# Editing a minibinder against a DUF4296 domain-containing protein

Target, a DUF4296 domain-containing protein from Bacteroidota: MIRFAFISLVIVISSCSRSIERIPEPENLIPRDKMVTVLKEMMKLEAHVQANYGQVSKYYKVMERSGDSLLSTYNLDRVSFESAMDYYGSRQDEMKKIYTESLDQMNEELGKLEAESKSEEINKL

Starting binder, 66 residues: QKKKRLSYFIRFLLMLLEAQGDKASEEVLEEFRELMEEGEDPDEFSPEFMEAVEKVIKAVRKALAQ

Predicted complex (target, then binder):
Amino acid sequence: MIRFAFISLVIVISSCSRSIERIPEPENLIPRDKMVTVLKEMMKLEAHVQANYGQVSKYYKVMERSGDSLLSTYNLDRVSFESAMDYYGSRQDEMKKIYTESLDQMNEELGKLEAESKSEEINKL
Amino acid sequence: QKKKRLSYFIRFLLMLLEAQGDKASEEVLEEFRELMEEGEDPDEFSPEFMEAVEKVIKAVRKALAQ
Repeated sequence: MIRFAFISLVIVISSCSRSIERIPEPENLIPRDKMVTVLKEMMKLEAHVQANYGQVSKYYKVMERSGDSLLSTYNLDRVSFESAMDYYGSRQDEMKKIYTESLDQMNEELGKLEAESKSEEINKL
Repeated sequence: QKKKRLSYFIRFLLMLLEAQGDKASEEVLEEFRELMEEGEDPDEFSPEFMEAVEKVIKAVRKALAQ
């Protein structure tokens, strides 16, 4: 019965302070708004690669190469993207906001396509 | 031999699942973490690893479809 109230509040405050405060900010941290865009584009890329490469081993290789190209388009590389994921991931509230914004943009695009195609079950999965 | 670094796009998918926060997503995350923790040299193309990746992809796609 008591699992939700006081223990959760205290643990969250202590954990967040320790985890978040001391992850070094990378020199070229991807700005928040750019991170939202990049995550959205990565989701779109993933969906495209998955649709065209049913064998997971090929999906894996193609996704890695295509992801590199996507990052390069934004003047990023694996290191900068991984560093951004580490930094924003250590700030759970910020990461959730970024993810939610990326997902909202992605779902908006899907909703448009679904409305145009009269909501068939074949809409993208 | 050193441990292979997990591909950054798989880390991306795992972050999406973590942000999702539901029980099914947490189960997929936990299974994947156990695989990576127990494997000293995870084979990125082993059937077990690829099956785990496929579960991650399915969970993300379900979340995106609502």

The site is helical, with a hydrophobic surface including target L39, M42, M43, F81 and M85, aromatic Y59, Y60 and Y99, and acidic E46, E64, D68, E82 and D86. The binder meets it with helices 1 and 3 and neighbouring loops. All structures and binding outcomes here are computed, not measured.

## V53L + I57L

The V53L + I57L mutant is predicted to bind more avidly than the starting design. Both edits lie in helix 3. Binder L53 keeps its contact with target V56, while L57 holds target Y59, adds V56 and makes a backbone hydrogen bond with Q50. Leucine, branching farther from the backbone, may fit this surface better. This mutant becomes the current lead.

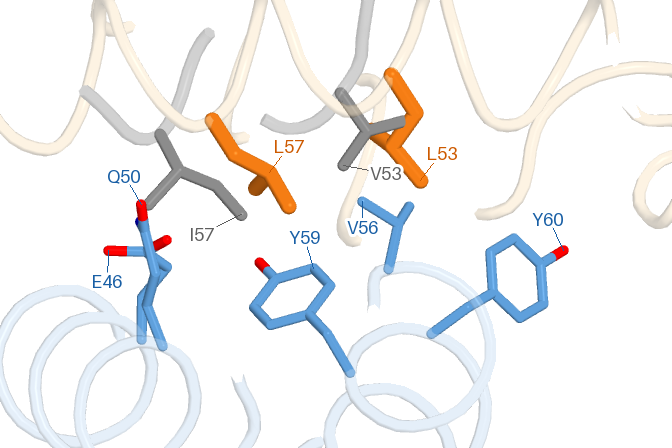
V53L and I57L near target Q50, V56 and Y59, with old side chains gray, new ones orange and target residues blue. These views use one predicted model apiece and draw its polar contacts as dashes; a bond that most other predictions lack is treated as absent in the text.

## Y8I + L16M

The Y8I + L16M variant is expected to bind far more weakly than the current lead. In helix 1, binder Y8 lies across a broad patch and hydrogen-bonds to target D68 and nearby backbone. Isoleucine loses those bonds and touches only target R78, F81 and E82. Binder M16 preserves leucine's contacts with target M43 and Y99, so the missing tyrosine is the likelier cause.

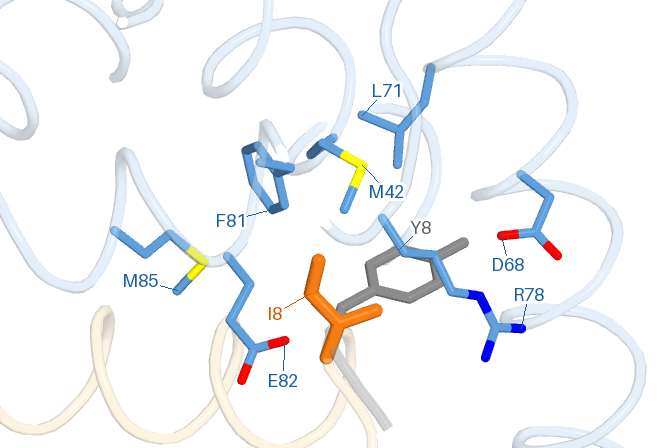
Y8I near target D68, L71, R78, F81 and E82.

## R11D + L13M

Assuming the binder acquires R11D + L13M, the predicted complex is much less stable. No reliable binding mode emerges. In the lead, binder R11 pairs with target D86, and its helix 1 neighbour L13 rests against target E46. Aspartate would put like charges together, a plausible penalty, though methionine may contribute.

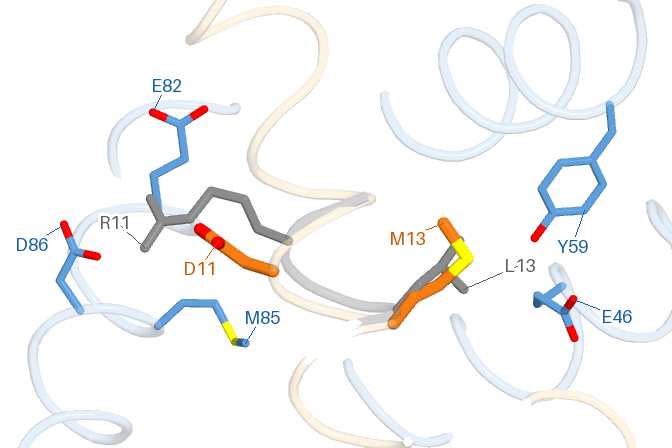
R11D and L13M near target E46, E82 and D86.

## L13F + L16K

With L13F + L16K, the binder is expected to bind far less avidly. Again its placement is uncertain. Lysine would bring a charge to where binder L16 meets target M43 and Y99, and phenylalanine might crowd target E46. Either could disrupt the fit.

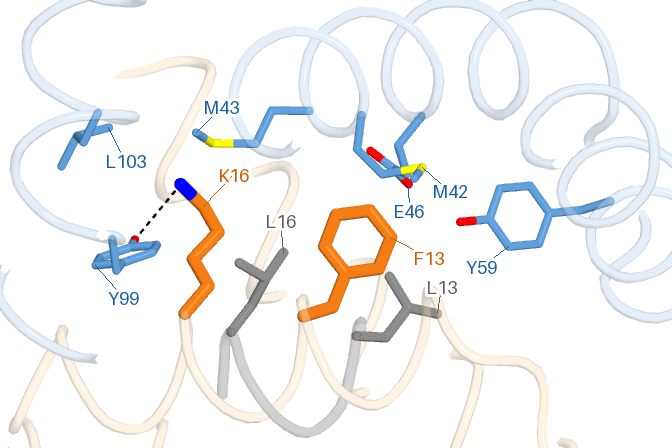
L13F and L16K near target M43, E46 and Y99.

## S7A + E30D

The S7A + E30D mutant should, by prediction, bind about as well as the current lead. Alanine in the loop before helix 1 forfeits serine's hydrogen bonds to target Y60 and E64, while binder P42 gains contacts around Y60, perhaps compensating. Position 30, in helix 2, has no lasting target contact either way. The lead stands.

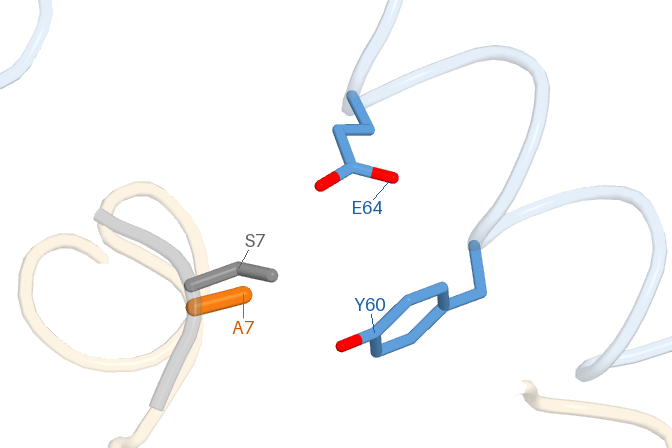
S7A near target Y60 and E64.

## S7N + E44P

The S7N + E44P variant is predicted to show stronger binding than the current lead. Binder N7 retains the hydrogen bonds to target Y60 and E64, and its larger amide also packs against both. Binder P44 trades a hydrogen bond to Y60 for packing and may stiffen its loop. Either could help, and both are carried forward.

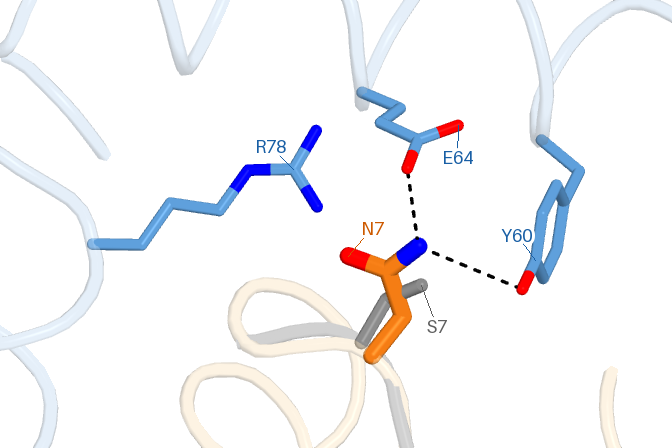
S7N near target Y60, E64 and R78.

## R11K + F49M

Assuming the binder acquires R11K + F49M, the modelled complex is far less stable. The broad guanidinium of binder R11 bridges target E82 and D86; lysine brushes M85 but pairs only with D86. In helix 3, binder M49 loses phenylalanine's contact with target Y60. Both losses are plausible causes.

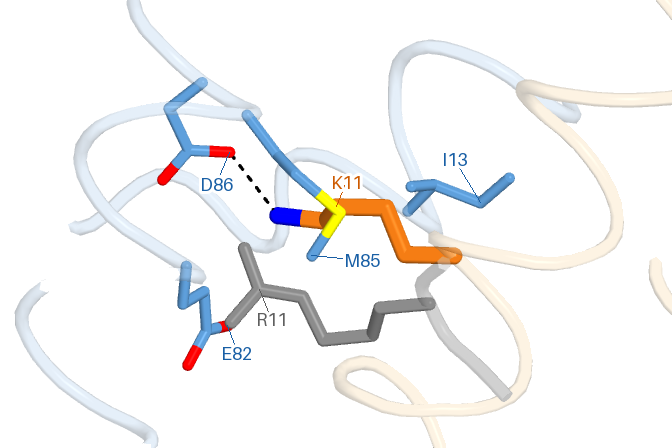
R11K near target E82, M85 and D86.

## N7S + R61M

With N7S + R61M, the binder is expected to bind less avidly. Restoring serine keeps the hydrogen bonds to target Y60 and E64 but removes the packing. Binder M61, in helix 3, stays on target Q50 and adds A47, yet lacks a positive charge near this acidic site. The two effects cannot be separated.

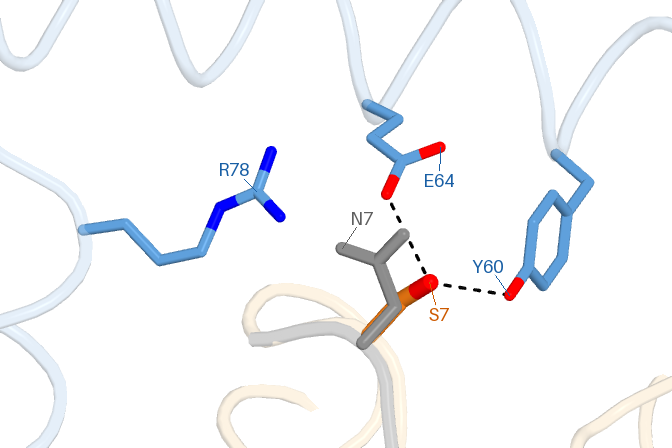
N7S near target Y60, E64 and R78.

## L53M + L64I

The L53M + L64I mutant is predicted to bind much less avidly than the current lead. Binder M53 only grazes target V56, while I64 keeps target M43 and adds M106. The binder also loses F49's contact with target Y60 and L57's bond with Q50, suggesting that helix 3 sits less snugly.

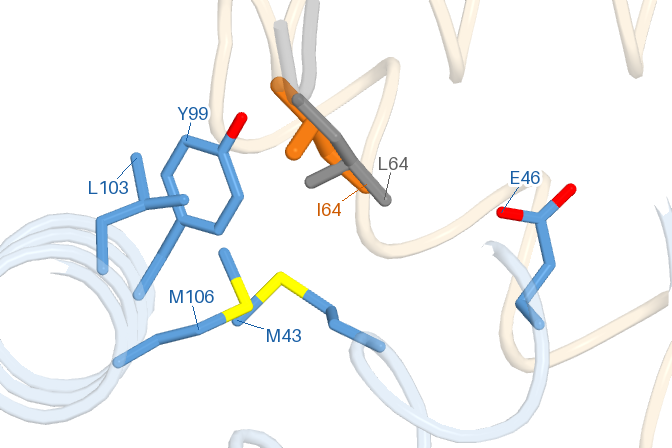
L64I near target M43, L103 and M106.

## L16G + L57Q

The L16G + L57Q variant is predicted to show weaker binding than the current lead. Glycine leaves target M43, scarcely reaches Y99 and may loosen helix 1. Binder Q57 still touches target Q50 and Y59 but gives up V56 and the backbone bond. Both edits remove hydrophobic surface, a likely cost.

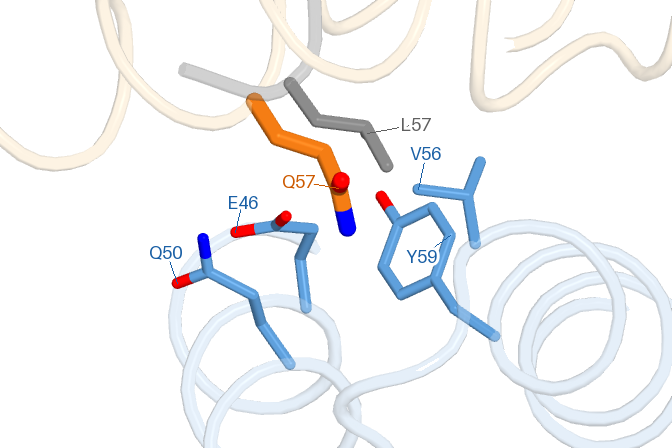
L57Q near target Q50, V56 and Y59.

## N7Q + Q20E

Assuming the binder acquires N7Q + Q20E, the complex is predicted to be far less stable. No dependable pose is available to explain why. Glutamine may be too long to reproduce binder N7's fit against target Y60 and E64, and glutamate adds a charge where binder Q20, in helix 1, hydrogen-bonds to target Y99.

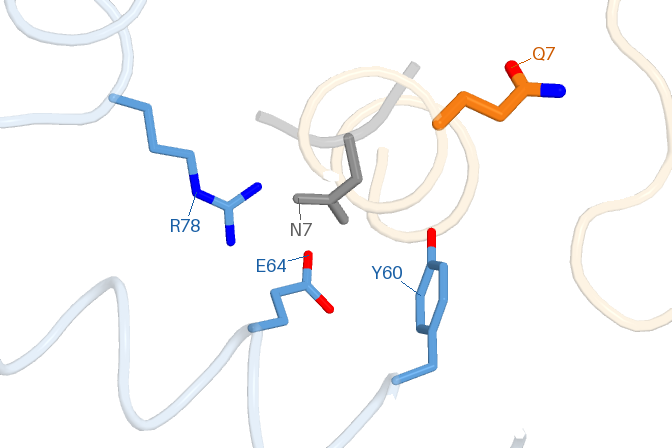
N7Q near target Y60, E64 and R78, with the variant laid onto the earlier design's pose.

## F12M + E18R

With F12M + E18R, the binder is expected to bind much as before. Flexible methionine at binder position 12 keeps target L39, M42 and F81 and exchanges M43 for M85, so this hollow seems to accept either hydrophobic shape. Binder R18, also in helix 1, makes fuller contact with target Q92. Neither edit is kept.

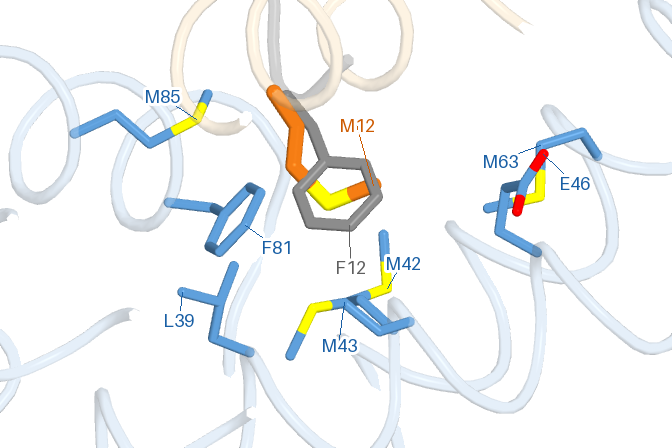
F12M near target L39, M42, M43, F81 and M85.

## L16I + A19N + Q20A

The L16I + A19N + Q20A mutant should bind more avidly than the current lead, according to the prediction. Binder I16 keeps target Y99 but leaves M43, N19 adds K96 to its Y99 contact, and A20 gives up the hydrogen bond to Y99. Elsewhere, binder R61 gains a salt bridge with target E46. The new contacts may outweigh the losses, and all three edits join the lead.

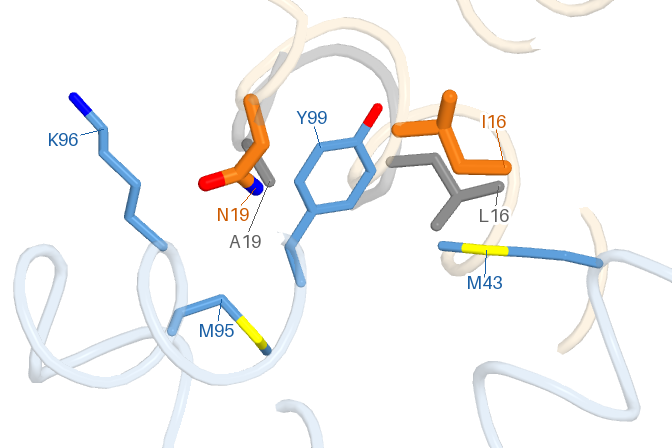
L16I and A19N near target M43, K96 and Y99.

## F9Y + E54Q

The F9Y + E54Q variant is predicted to show weaker binding than the current lead. In helix 1, binder F9 nestles among target Y59, Y60, M63 and E64; tyrosine retains only M63, perhaps because its hydroxyl fits poorly. Binder Q54, in helix 3, touches target V56 as glutamate does. Binder R61 also loses its salt bridge.

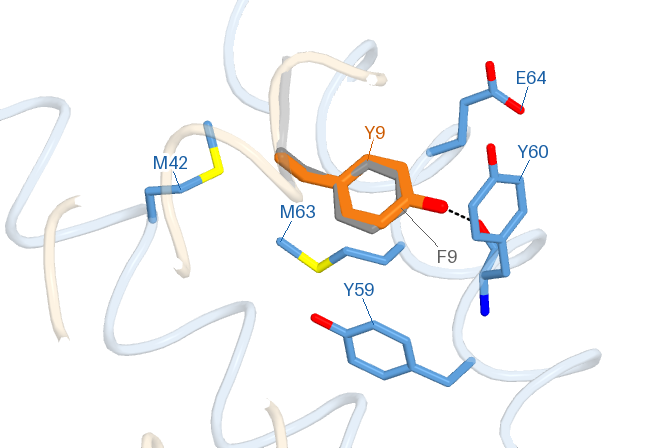
F9Y near target Y59, Y60, M63 and E64.

## Y8P + M50K + A63V

Assuming the binder acquires Y8P + M50K + A63V, the computed complex is less stable. Binder P8 touches only target R78 and F81, with none of tyrosine's hydrogen bonds. In helix 3, binder K50 keeps target V56 but loses S57, and V63 just grazes target Y99. As with isoleucine, losing Y8 is the leading suspect.

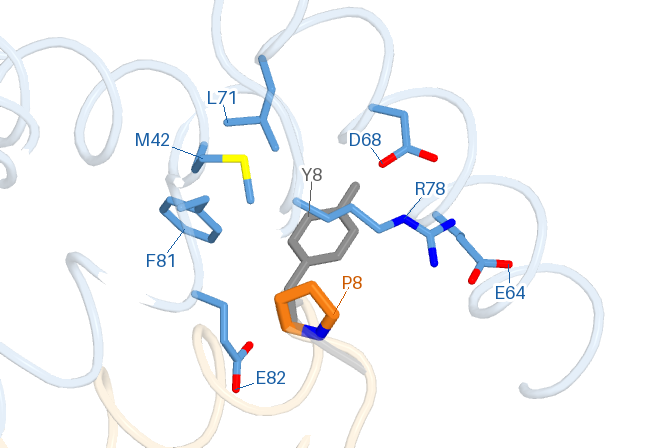
Y8P near target D68, L71, R78 and F81.

## K3F + R61K

With K3F + R61K, the binder is expected to bind more avidly. Position 3, in the opening loop, makes no sustained target contact before or after. Binder K61 keeps target Q50 but loses A47 and the E46 salt bridge. Meanwhile binder L13 reaches target Y59, and L57 regains its bond with Q50. The edited residues' own contacts do not explain the gain. Both edits are carried forward.

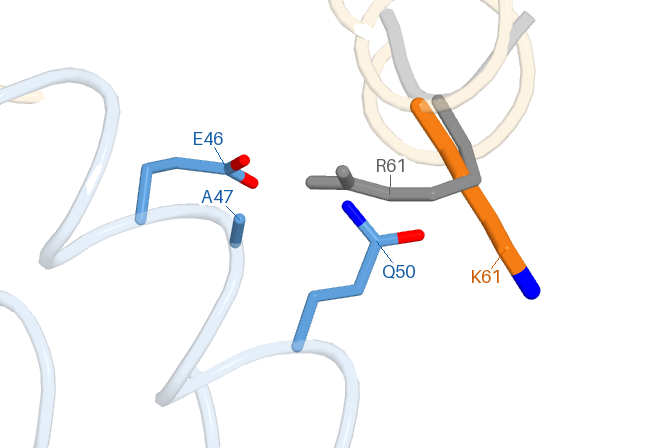
R61K near target E46, A47 and Q50.

## F9Y + E18Q

The F9Y + E18Q mutant is predicted to bind less avidly than the current lead. Binder Y9 again retains only target M63, and neighbouring N7 loses its hold on target Y60. Position 18 merely skims target Q92 with either side chain. The same losses beside a different partner edit point to F9Y, although it is never tested alone.

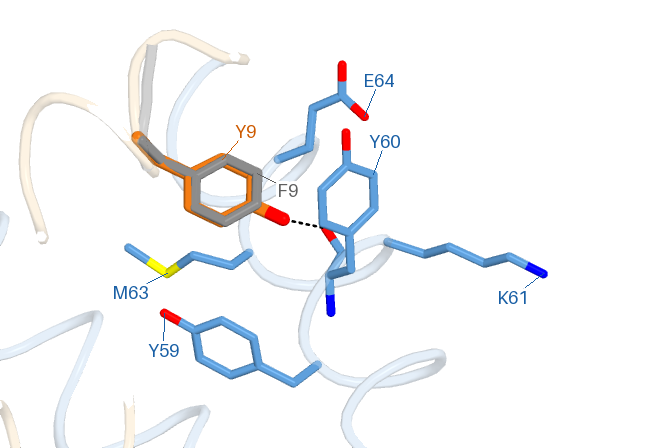
F9Y near target Y59, Y60, M63 and E64.

## The final design

The best design carries K3F + S7N + L16I + A19N + Q20A + E44P + V53L + I57L + R61K. It is predicted to bind far more strongly than the starting binder, through a confidently modelled interface.

Final sequence: QKFKRLNYFIRFLLMILENAGDKASEEVLEEFRELMEEGEDPDPFSPEFMEALEKVLKAVKKALAQ

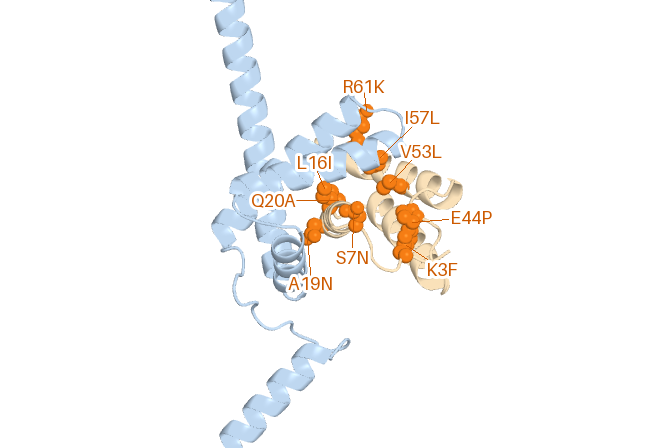
The whole final complex, with the target pale blue, the binder pale orange and side chains that differ from the start as orange spheres.

## What the target wants

The predictions favor a core on helix 1, although the edits come in groups and single-position preferences remain inferences. Binder position 8 suits tyrosine, which both packs and hydrogen-bonds around target D68. Position 9 suits phenylalanine against target Y59, Y60 and M63, and position 11 suits arginine opposite target E82 and D86. Position 12 takes phenylalanine or methionine, and L13 is best retained. Beside target Y99, branched hydrophobic I16 fares well together with N19 and A20.

Around target Y60, the predictions favor binder N7, P44 and F49. Along helix 3, they favor M50, L53 and L57 over target V56, lysine at 61 beside target Q50, and L64 against target M43.

They argue against removing the ring at binder position 8, adding a hydroxyl at 9, shortening or reversing the charged side chain at 11, and placing glycine or lysine at 16 or polar side chains at 50 and 57. Nor does every polar bond need saving: predicted binding improves in mutants that give up binder Q20's hydrogen bond or R61's salt bridge.